# Exploring a nanobody interface, one replacement at a time

The target is a Bacillota protein containing a phosphomevalonate dehydratase small subunit-like domain, and the sequence may cover just one domain: MTIKNYKCHKISEGQASGEVLFSKDGICFYLIDPKTGVVIQKNHCLFGKSIAGKVLVFPNGTGSSVVQADGMYQLKMNHNEPKAMIVKNADTTLVASSIIMDMPLVDKVEEDFEKEINNKDVVKVNATEGIIKLLKKV

The starting binder is a nanobody (VHH) of 118 residues: QVQLVESGGGLVQPGGSLRLSCAASGFTFSDSLMIWVRQAPGKGPEWIAYIRGSSATYRDDSTKGRFTISRDNAKNTLYLQMTSLKPEDTALYYCARPPKSGSEAGYRGPGTQVTVSS

The predicted pose of the binder on its target:
């Protein structure tokens, strides 16, 4: 098994490990059931799937600043938040919410990451150092 | 009552420098995450940098190389030092204290205009 690191840019410090879950669609955290982590937005590509404990990869956050902040807060209070987040475009709301909730967040990940990493692969996101390590390839 | 008031903007030539200030009142400033955001005409808001305690993070390397976020907790003031200004930096610049949850409001100031033009 080949161990590989991917460079990224720190937005919210911290480190965590988890199974990767890719989302093609933006994430509205208020439209996730906080008691389960399950996406309840019916048109969403992750509808019916839980983000809890995942390394969530998505293009951007959606919803108002209050809605996004409350959604993340409720997930965290129910222990169903992602372990870490990898985003393509971080708006002000996503940045602020992640930092306040002490949720690791990175962007500008090396292009090879999306080419080589699949759902259920296990990675360690070290946002503080700007590095993602592949831990387990499935 | 929370107030944020920016100052220090103005008209400057390309290559110039400006220091923006954000005077804060009505909350415990030293405990707060503070963010500088800008909005150019016809574009959405764009975060520039944030500071939490003494730790600063920037949107990208281009911003970090030219802009510096800092705070003076004794004066309840947030700063943005801008150098090597370019016409594309023309925007309304404002500071913000983001909400912690849906039960707590976020606040921003009215902003200070920065115009970079020959």
């Amino acid at each position: 098994m080949t161990i590989k690191n991917y460079k990224c840019h720190k937005i919210s410090e911290g480190q965590a490990s988890g199974e990767v879950l890719f989302s093609k669609d933006g994430i509205c955290f208020y439209l996730i059931d906080p008691k389960t982590g399950v996406v309840i937005q019916k048109n969403h590509c992750l509808f019916g799937k839980s983000i809890a404990g995942k390394v969530l990869v998505f293009p951007n956050g959606t919803g108002s600043s209050v809605v996004q902040a409350d959604g993340m807060y409720q997930l965290k209070m129910n222990h169903n938040e992602p372990k870490a987040m990898i985003v393509k475009n971080a708006d002000t709301t996503l940045v602020a919410s992640s930092i306040i909730m002490d949720m690791p967040l990175v962007d500008k990940v090396e292009e090879d990451f999306e080419k080589e990493i699949n759902n259920k692969d296990v990675v360690k996101v070290n946002a503080t150092e700007g590095i993602i390590k592949l831990l387990k390839k499935v | 009552q929370v107030q944020l008031v920016e100052s220090g903007g103005g008209l400057v030539q390309p290559g110039g420098s400006l220091r923006l200030s954000c005077a804060a009142s009505g909350f415990t400033f030293s405990d707060s995450l503070m963010i500088w955001v800008r909005q150019a005409p016809g574009k959405g808001p764009e975060w520039i940098a944030y500071i939490r305690g003494s730790s600063a993070t920037y949107r990208d390397d281009s911003t970090k190389g030219r802009f510096t976020i800092s705070r003076d907790n004794a004066k309840n003031t947030l700063y943005l030092q801008m150098t090597s200004l370019k016409p594309e930096d023309t925007a309304l610049y404002y500071c913000a204290r983001p909400p912690k949850s849906g039960s707590e409001a976020g606040y921003r100031g009215p902003g200070t205009q920065v115009t970079v033009s020959s």

Residues are numbered sequentially along each chain, not by an antibody scheme. The binder's L33, I35, W47, Y50 and P98 cover a largely nonpolar target helix bearing T92, V95, A96, I99 and I100. Nearby, the CDR2 backbone hydrogen-bonds to target H9 and K108.

All structures and binding outcomes here are computer predictions, not measurements. Each mutant is compared with the current lead, initially the starting design.

## P98→A

Binder P98, in CDR3, rests against target A96 and I100. What happens with alanine?

The mutant is expected to reduce affinity sharply, and has no reliable pose. Alanine may fill too little space against the helix.

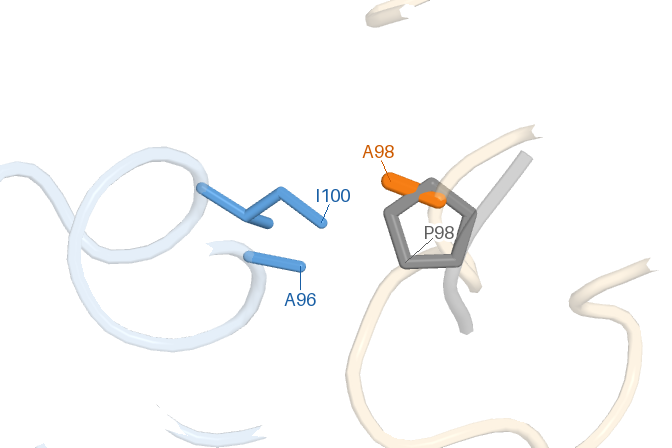
P98→A beside target A96 and I100, with the old side chain gray, the new one orange and target residues blue. Each close-up shows one of several predicted models, with close polar atoms joined by dashes; only those that persist from model to model count as bonds in the text.

## T57→R

Binder T57, in CDR2, grazes target K10 and I11. How does arginine fare here?

A large loss of affinity is expected. The binder's placement becomes uncertain, but arginine's bulk and positive charge plausibly sit poorly beside K10.

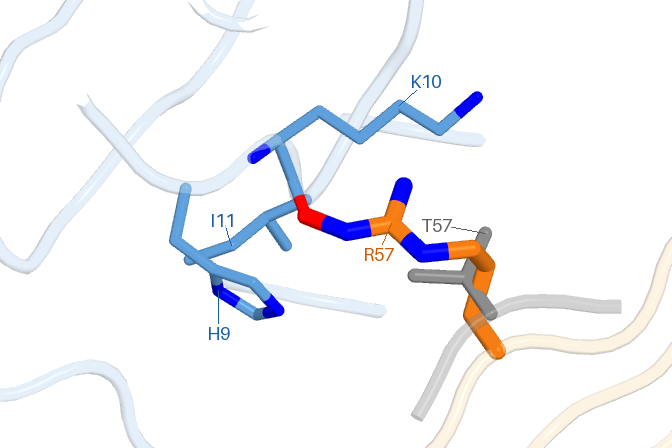
T57→R near target H9, K10 and I11.

## R59→I

Binder R59, also in CDR2, hydrogen-bonds through its backbone to target K108. What does isoleucine change?

It is expected to reduce affinity greatly. No dependable pose emerges, and a backbone bond alone does not explain the side chain's importance.

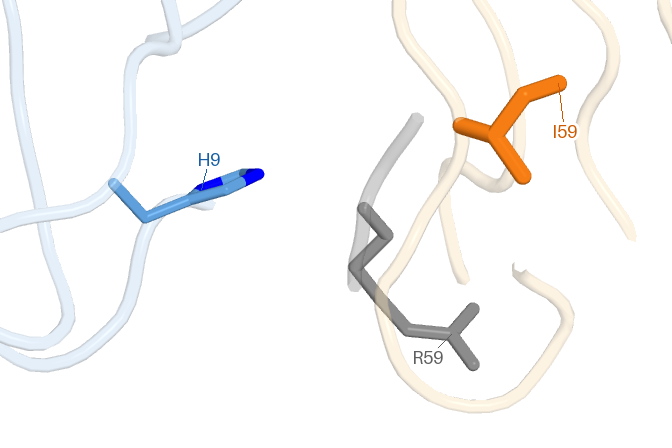
R59→I laid onto the earlier pose, near target H9.

## P98→I

What if binder P98, lying against target A96 and I100, becomes isoleucine?

This replacement is expected to enhance affinity, and the mutant becomes the current lead. I98 meets target I99 and I100, and the pose shifts. Binder V37 reaches target T92, binder W47 reaches target I11, and binder R52 forms a salt bridge with target E13. Meanwhile, binder L33 leaves target I99 and I100, and binder I35 leaves A96. Taken with alanine, this suggests that the helix favors a larger nonpolar partner, though the shift may also contribute.

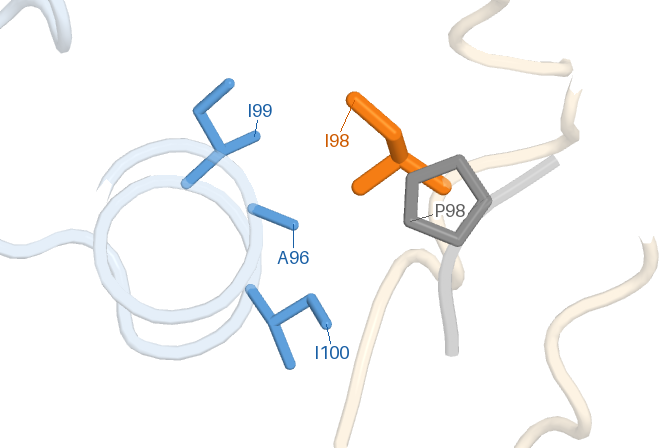
P98→I near target A96, I99 and I100, with the old binder laid onto the new pose.

## T57→K

Binder T57 now lies against target K10 and hydrogen-bonds to it. How does lysine compare?

Lysine is expected to reduce affinity steeply, and leaves the pose unresolved. Like arginine, it probably puts a long, positive side chain where a short, neutral one suits K10.

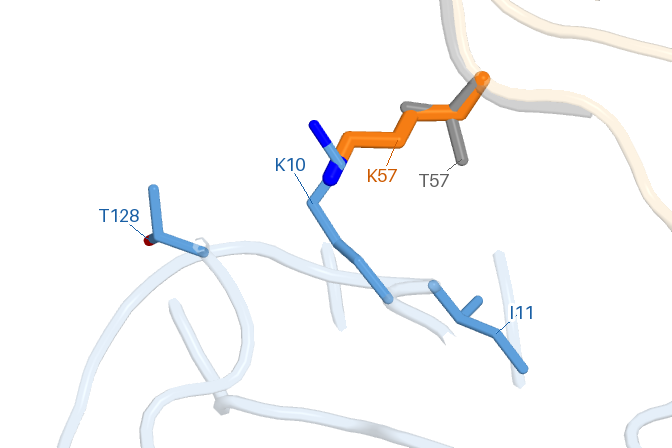
T57→K laid onto the earlier pose, near target K10, I11 and T128.

## Y58→N

Binder Y58, in CDR2, makes a backbone hydrogen bond to target H9. What follows if it becomes asparagine?

Expected affinity falls a long way. The backbone bond survives, while binder V37 loses contact with target T92. The ring may help shape the binder, an indirect role that these contacts cannot establish.

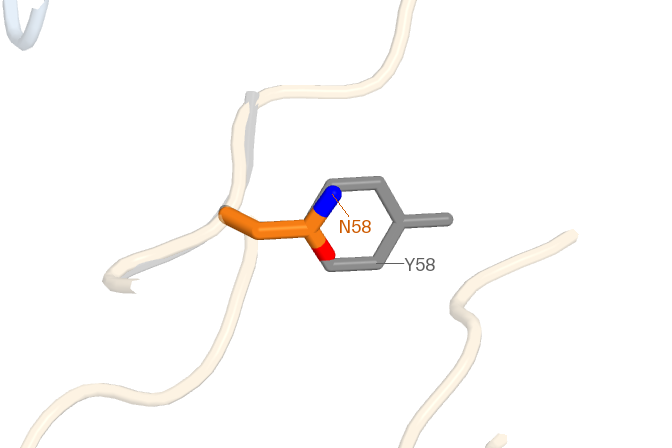
Y58→N, with no target residue close enough to draw.

## Y58→R

And if binder Y58, with its backbone link to target H9, becomes arginine?

This too is expected to reduce affinity greatly. There is no trustworthy pose to inspect, but a long, flexible side chain apparently cannot stand in for the ring.

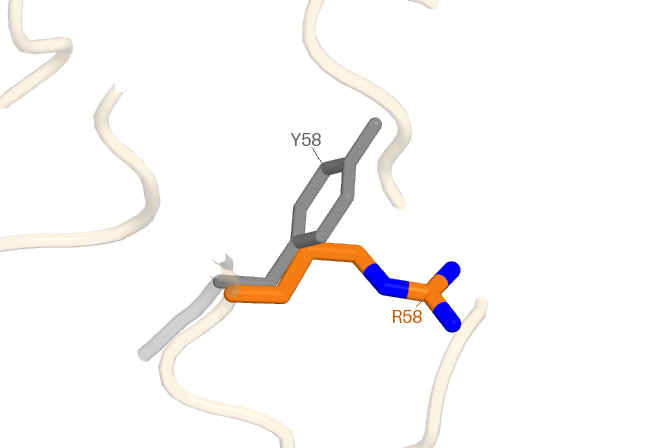
Close-up of Y58→R in the binder.

## S101→R

Binder S101, in CDR3, only brushes target I100. What does arginine's longer reach do?

Affinity is expected to stay about the same, so serine remains. Arginine skims target I100 and M101, probably too lightly to matter.

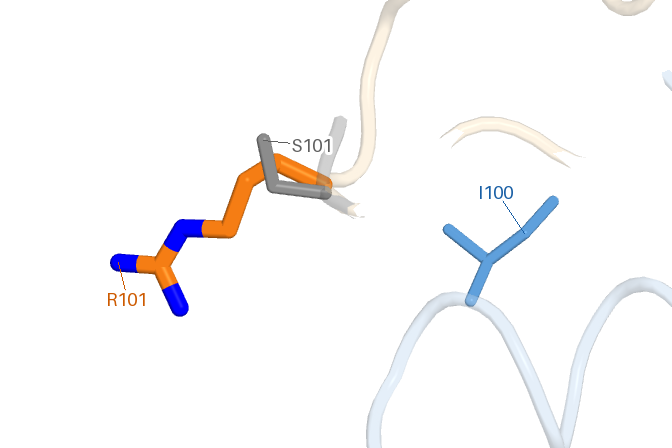
S101→R beside target I100.

## R59→D

Binder R59 bonds to target K108 through its backbone. What comes of reversing its charge with aspartate?

The reversal is expected to reduce affinity severely, and the binder cannot be placed reliably. An opposite charge near a lysine does not guarantee a useful salt bridge.

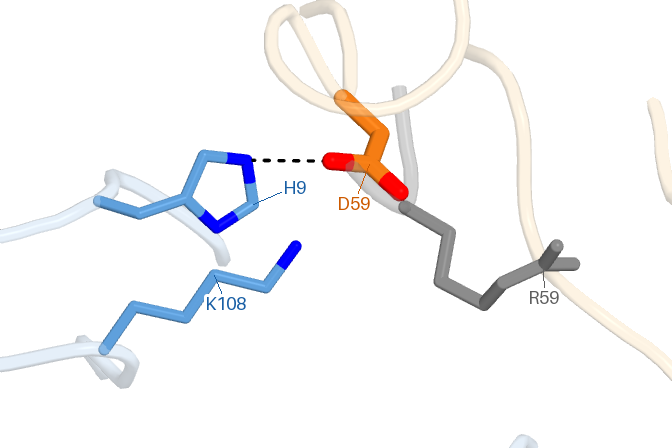
R59→D near target H9 and K108.

## Y58→L

How does nonpolar leucine do in place of binder Y58, the backbone partner of target H9?

Predicted affinity is much reduced, with no clear pose. Polar, charged and aliphatic replacements all fall short, suggesting that tyrosine's shape matters.

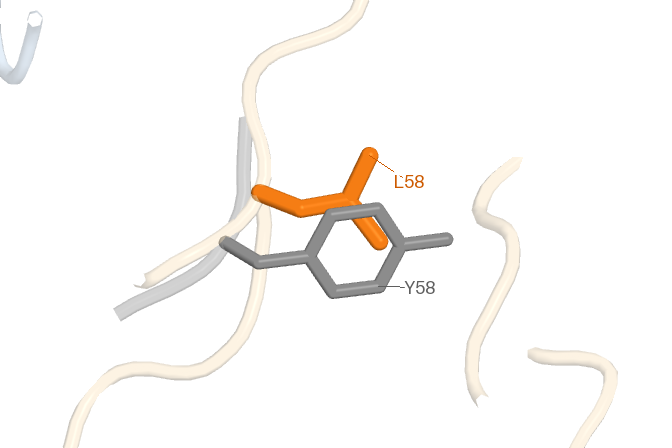
Close-up of Y58→L in the binder.

## S103→D

Binder S103, in CDR3, has no lasting contact with the target. What does aspartate do there?

It is expected to reduce affinity. The new side chain brushes target Y73, which explains little; the charge may be costly without a partner.

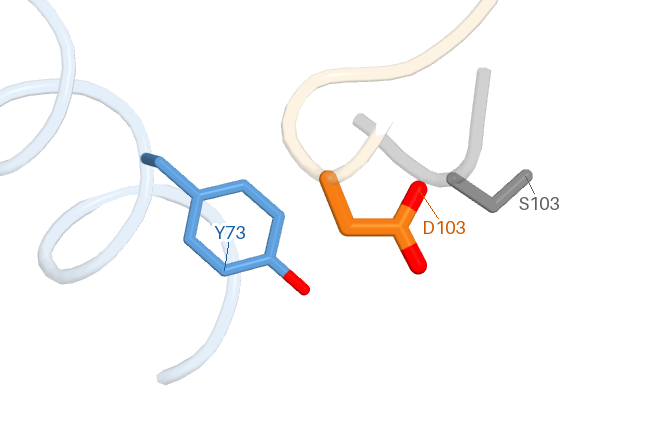
S103→D near target Y73.

## G102→Y

Binder G102, in CDR3, lightly touches target Y73 and I100. What happens when it becomes tyrosine?

The mutant is expected to enhance affinity and takes over as the current lead, retaining I98. Y102 settles against target Y73, so the ring probably covers surface that glycine leaves open.

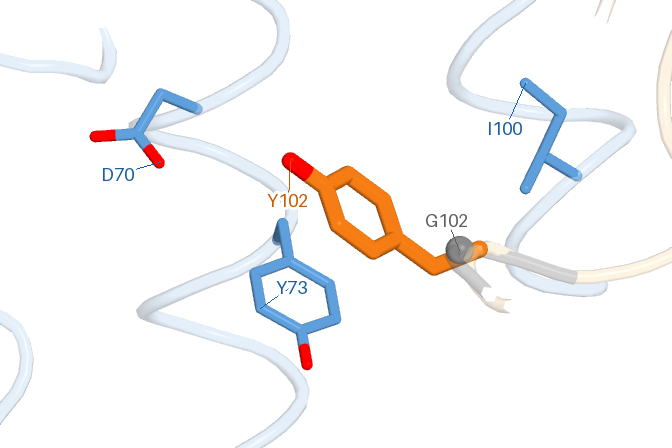
G102→Y among target D70, Y73 and I100.

## Y102→E

With binder Y102 resting against target Y73, how does glutamate compare?

A steep reduction in affinity is expected. Glutamate still contacts Y73, suggesting that a broad aromatic face matters more than simply reaching this residue.

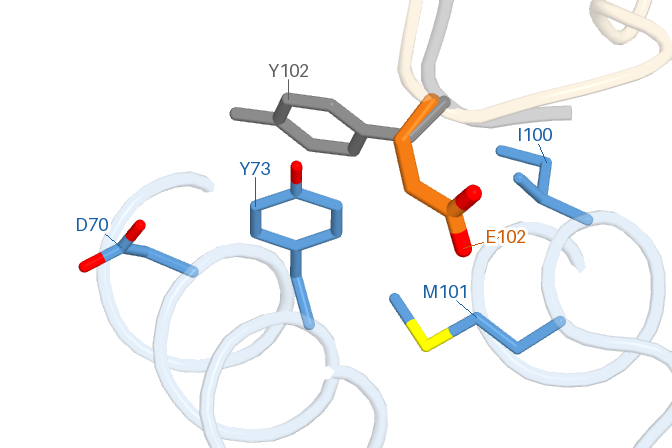
Y102→E among target D70, Y73, I100 and M101.

## S101→A

Binder S101 still just grazes target I100. What if alanine removes its hydroxyl?

Expected affinity is essentially unchanged, and the current lead stands. Alanine keeps the glancing contact, while binder Y102 gains a hydrogen bond to target D70. As with arginine, the position seems tolerant.

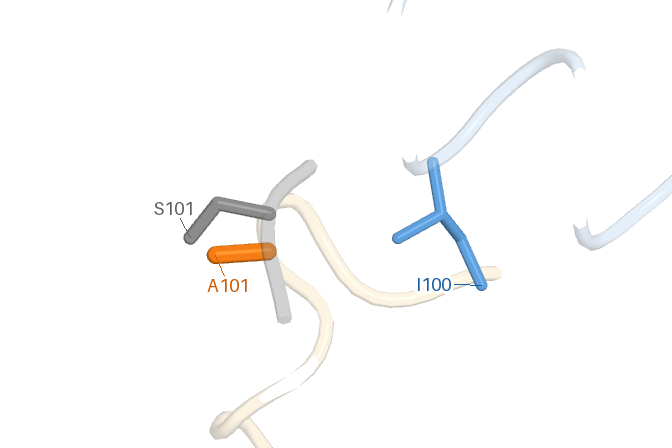
S101→A beside target I100.

## R52→K

Binder R52, in CDR2, forms a salt bridge with target E13. What difference does lysine make?

It is expected to enhance affinity, and K52 joins I98 and Y102 in the current lead. The salt bridge persists, so the contacts do not explain the gain; lysine's smaller charged tip may fit more easily.

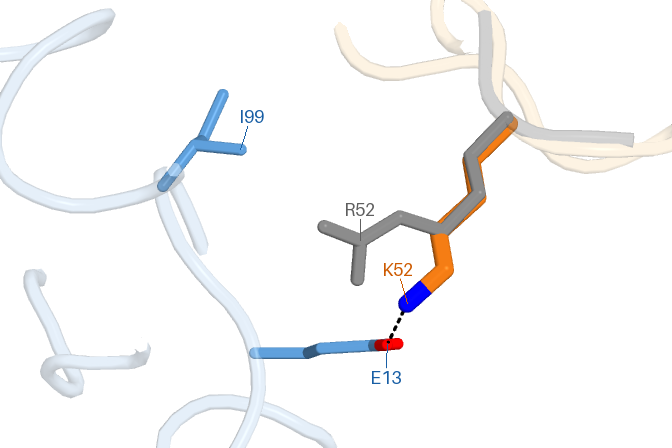
R52→K near target E13 and I99.

## R59→N

Binder R59 retains its backbone bond to target K108. How does neutral, polar asparagine fare?

It is expected to reduce affinity heavily, with no convincing pose. Isoleucine and aspartate behave similarly, so arginine's length or charge may support this stretch of the binder.

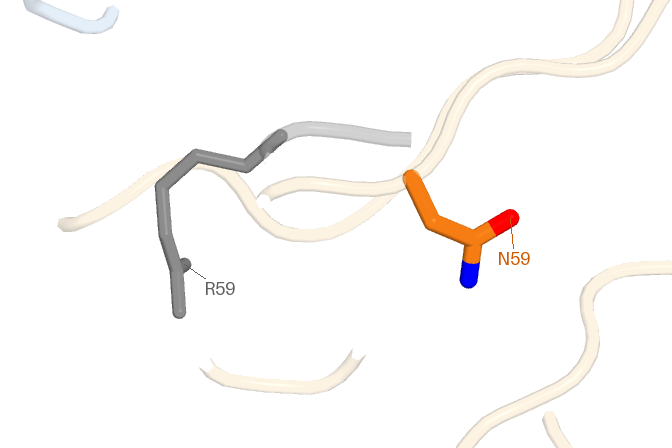
R59→N laid onto the earlier pose.

## Y102→E alongside K52

Binder Y102 now nestles among target Y73, K76, M77, I100 and M101. What does glutamate do in this setting?

Again, it is expected to reduce affinity greatly. E102 keeps contact with Y73 but lies near target D70, also negative. Binder I98 trades target I99 for I100, and binder W47 loses its backbone bond to target T92. Lost packing and charge repulsion probably both contribute.

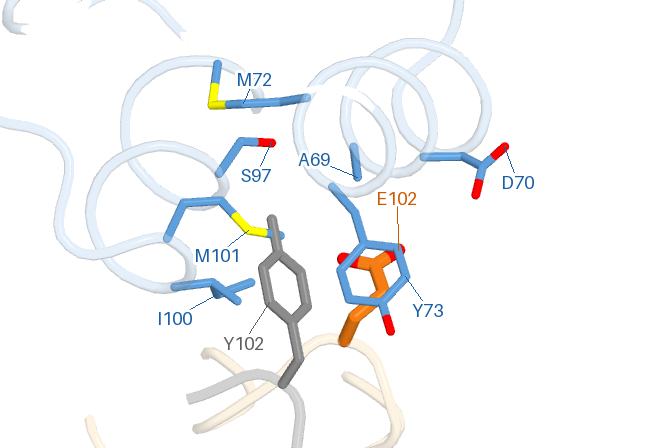
Y102→E among target residues including D70, Y73, I100 and M101.

## L33→G

Binder L33, in CDR1, leans on target I99 in the current lead. What happens with glycine?

The expected reduction in affinity is large. Glycine makes no stable target contact. Binder K52 loses its salt bridge to E13, binder T57 loses its hydrogen bond to K10, and binder Y102 exchanges target I100 for D70. Leucine may therefore brace the wider interface.

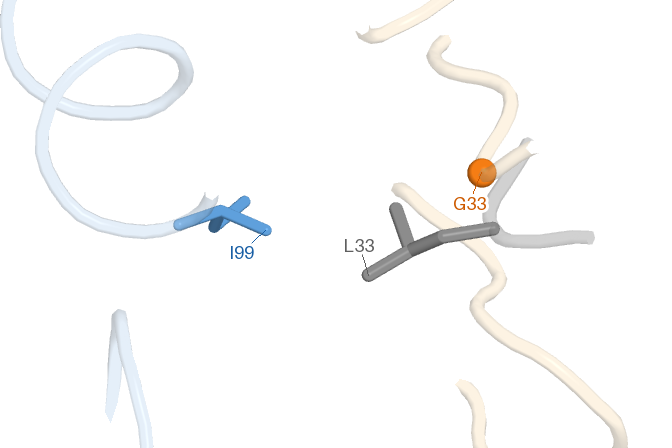
L33→G beside target I99.

## R52→K/P98→I/G102→Y

The best design combines these three replacements and is expected to enhance affinity greatly over the start, with a confidently modelled interface.

Its sequence is: QVQLVESGGGLVQPGGSLRLSCAASGFTFSDSLMIWVRQAPGKGPEWIAYIKGSSATYRDDSTKGRFTISRDNAKNTLYLQMTSLKPEDTALYYCARIPKSYSEAGYRGPGTQVTVSS

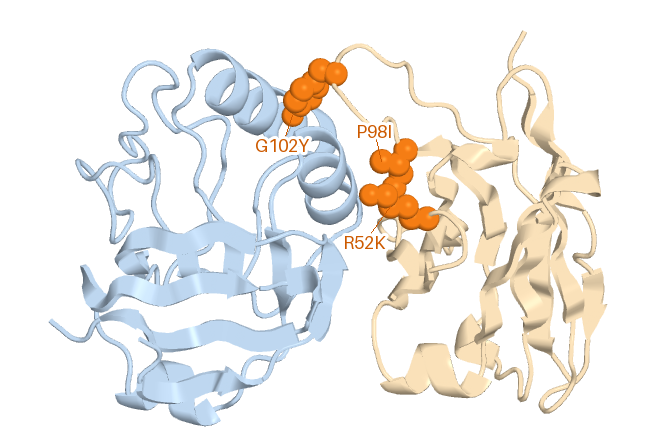
The final complex, with the target pale blue, the binder pale orange and the side chains of R52→K/P98→I/G102→Y as orange spheres.

## What this target wants from a binder

The predictions favor nonpolar cover for the target helix from T92 to I100. Binder L33 and I98 supply it, along with W47, Y50 and P99, which contact the helix but are untested. At binder position 102, they favor an aromatic ring against target Y73 and its neighbors.

In CDR2, they favor lysine at 52 opposite target E13 and a small, neutral threonine at 57 beside target K10. They also favor keeping Y58 and R59, even though both bond to the target through their backbones. Binder position 101 appears tolerant.

The predictions disfavor shrinking binder residues 33 or 98, placing a long, positive side chain at 57, and introducing an acid at 102 or 103.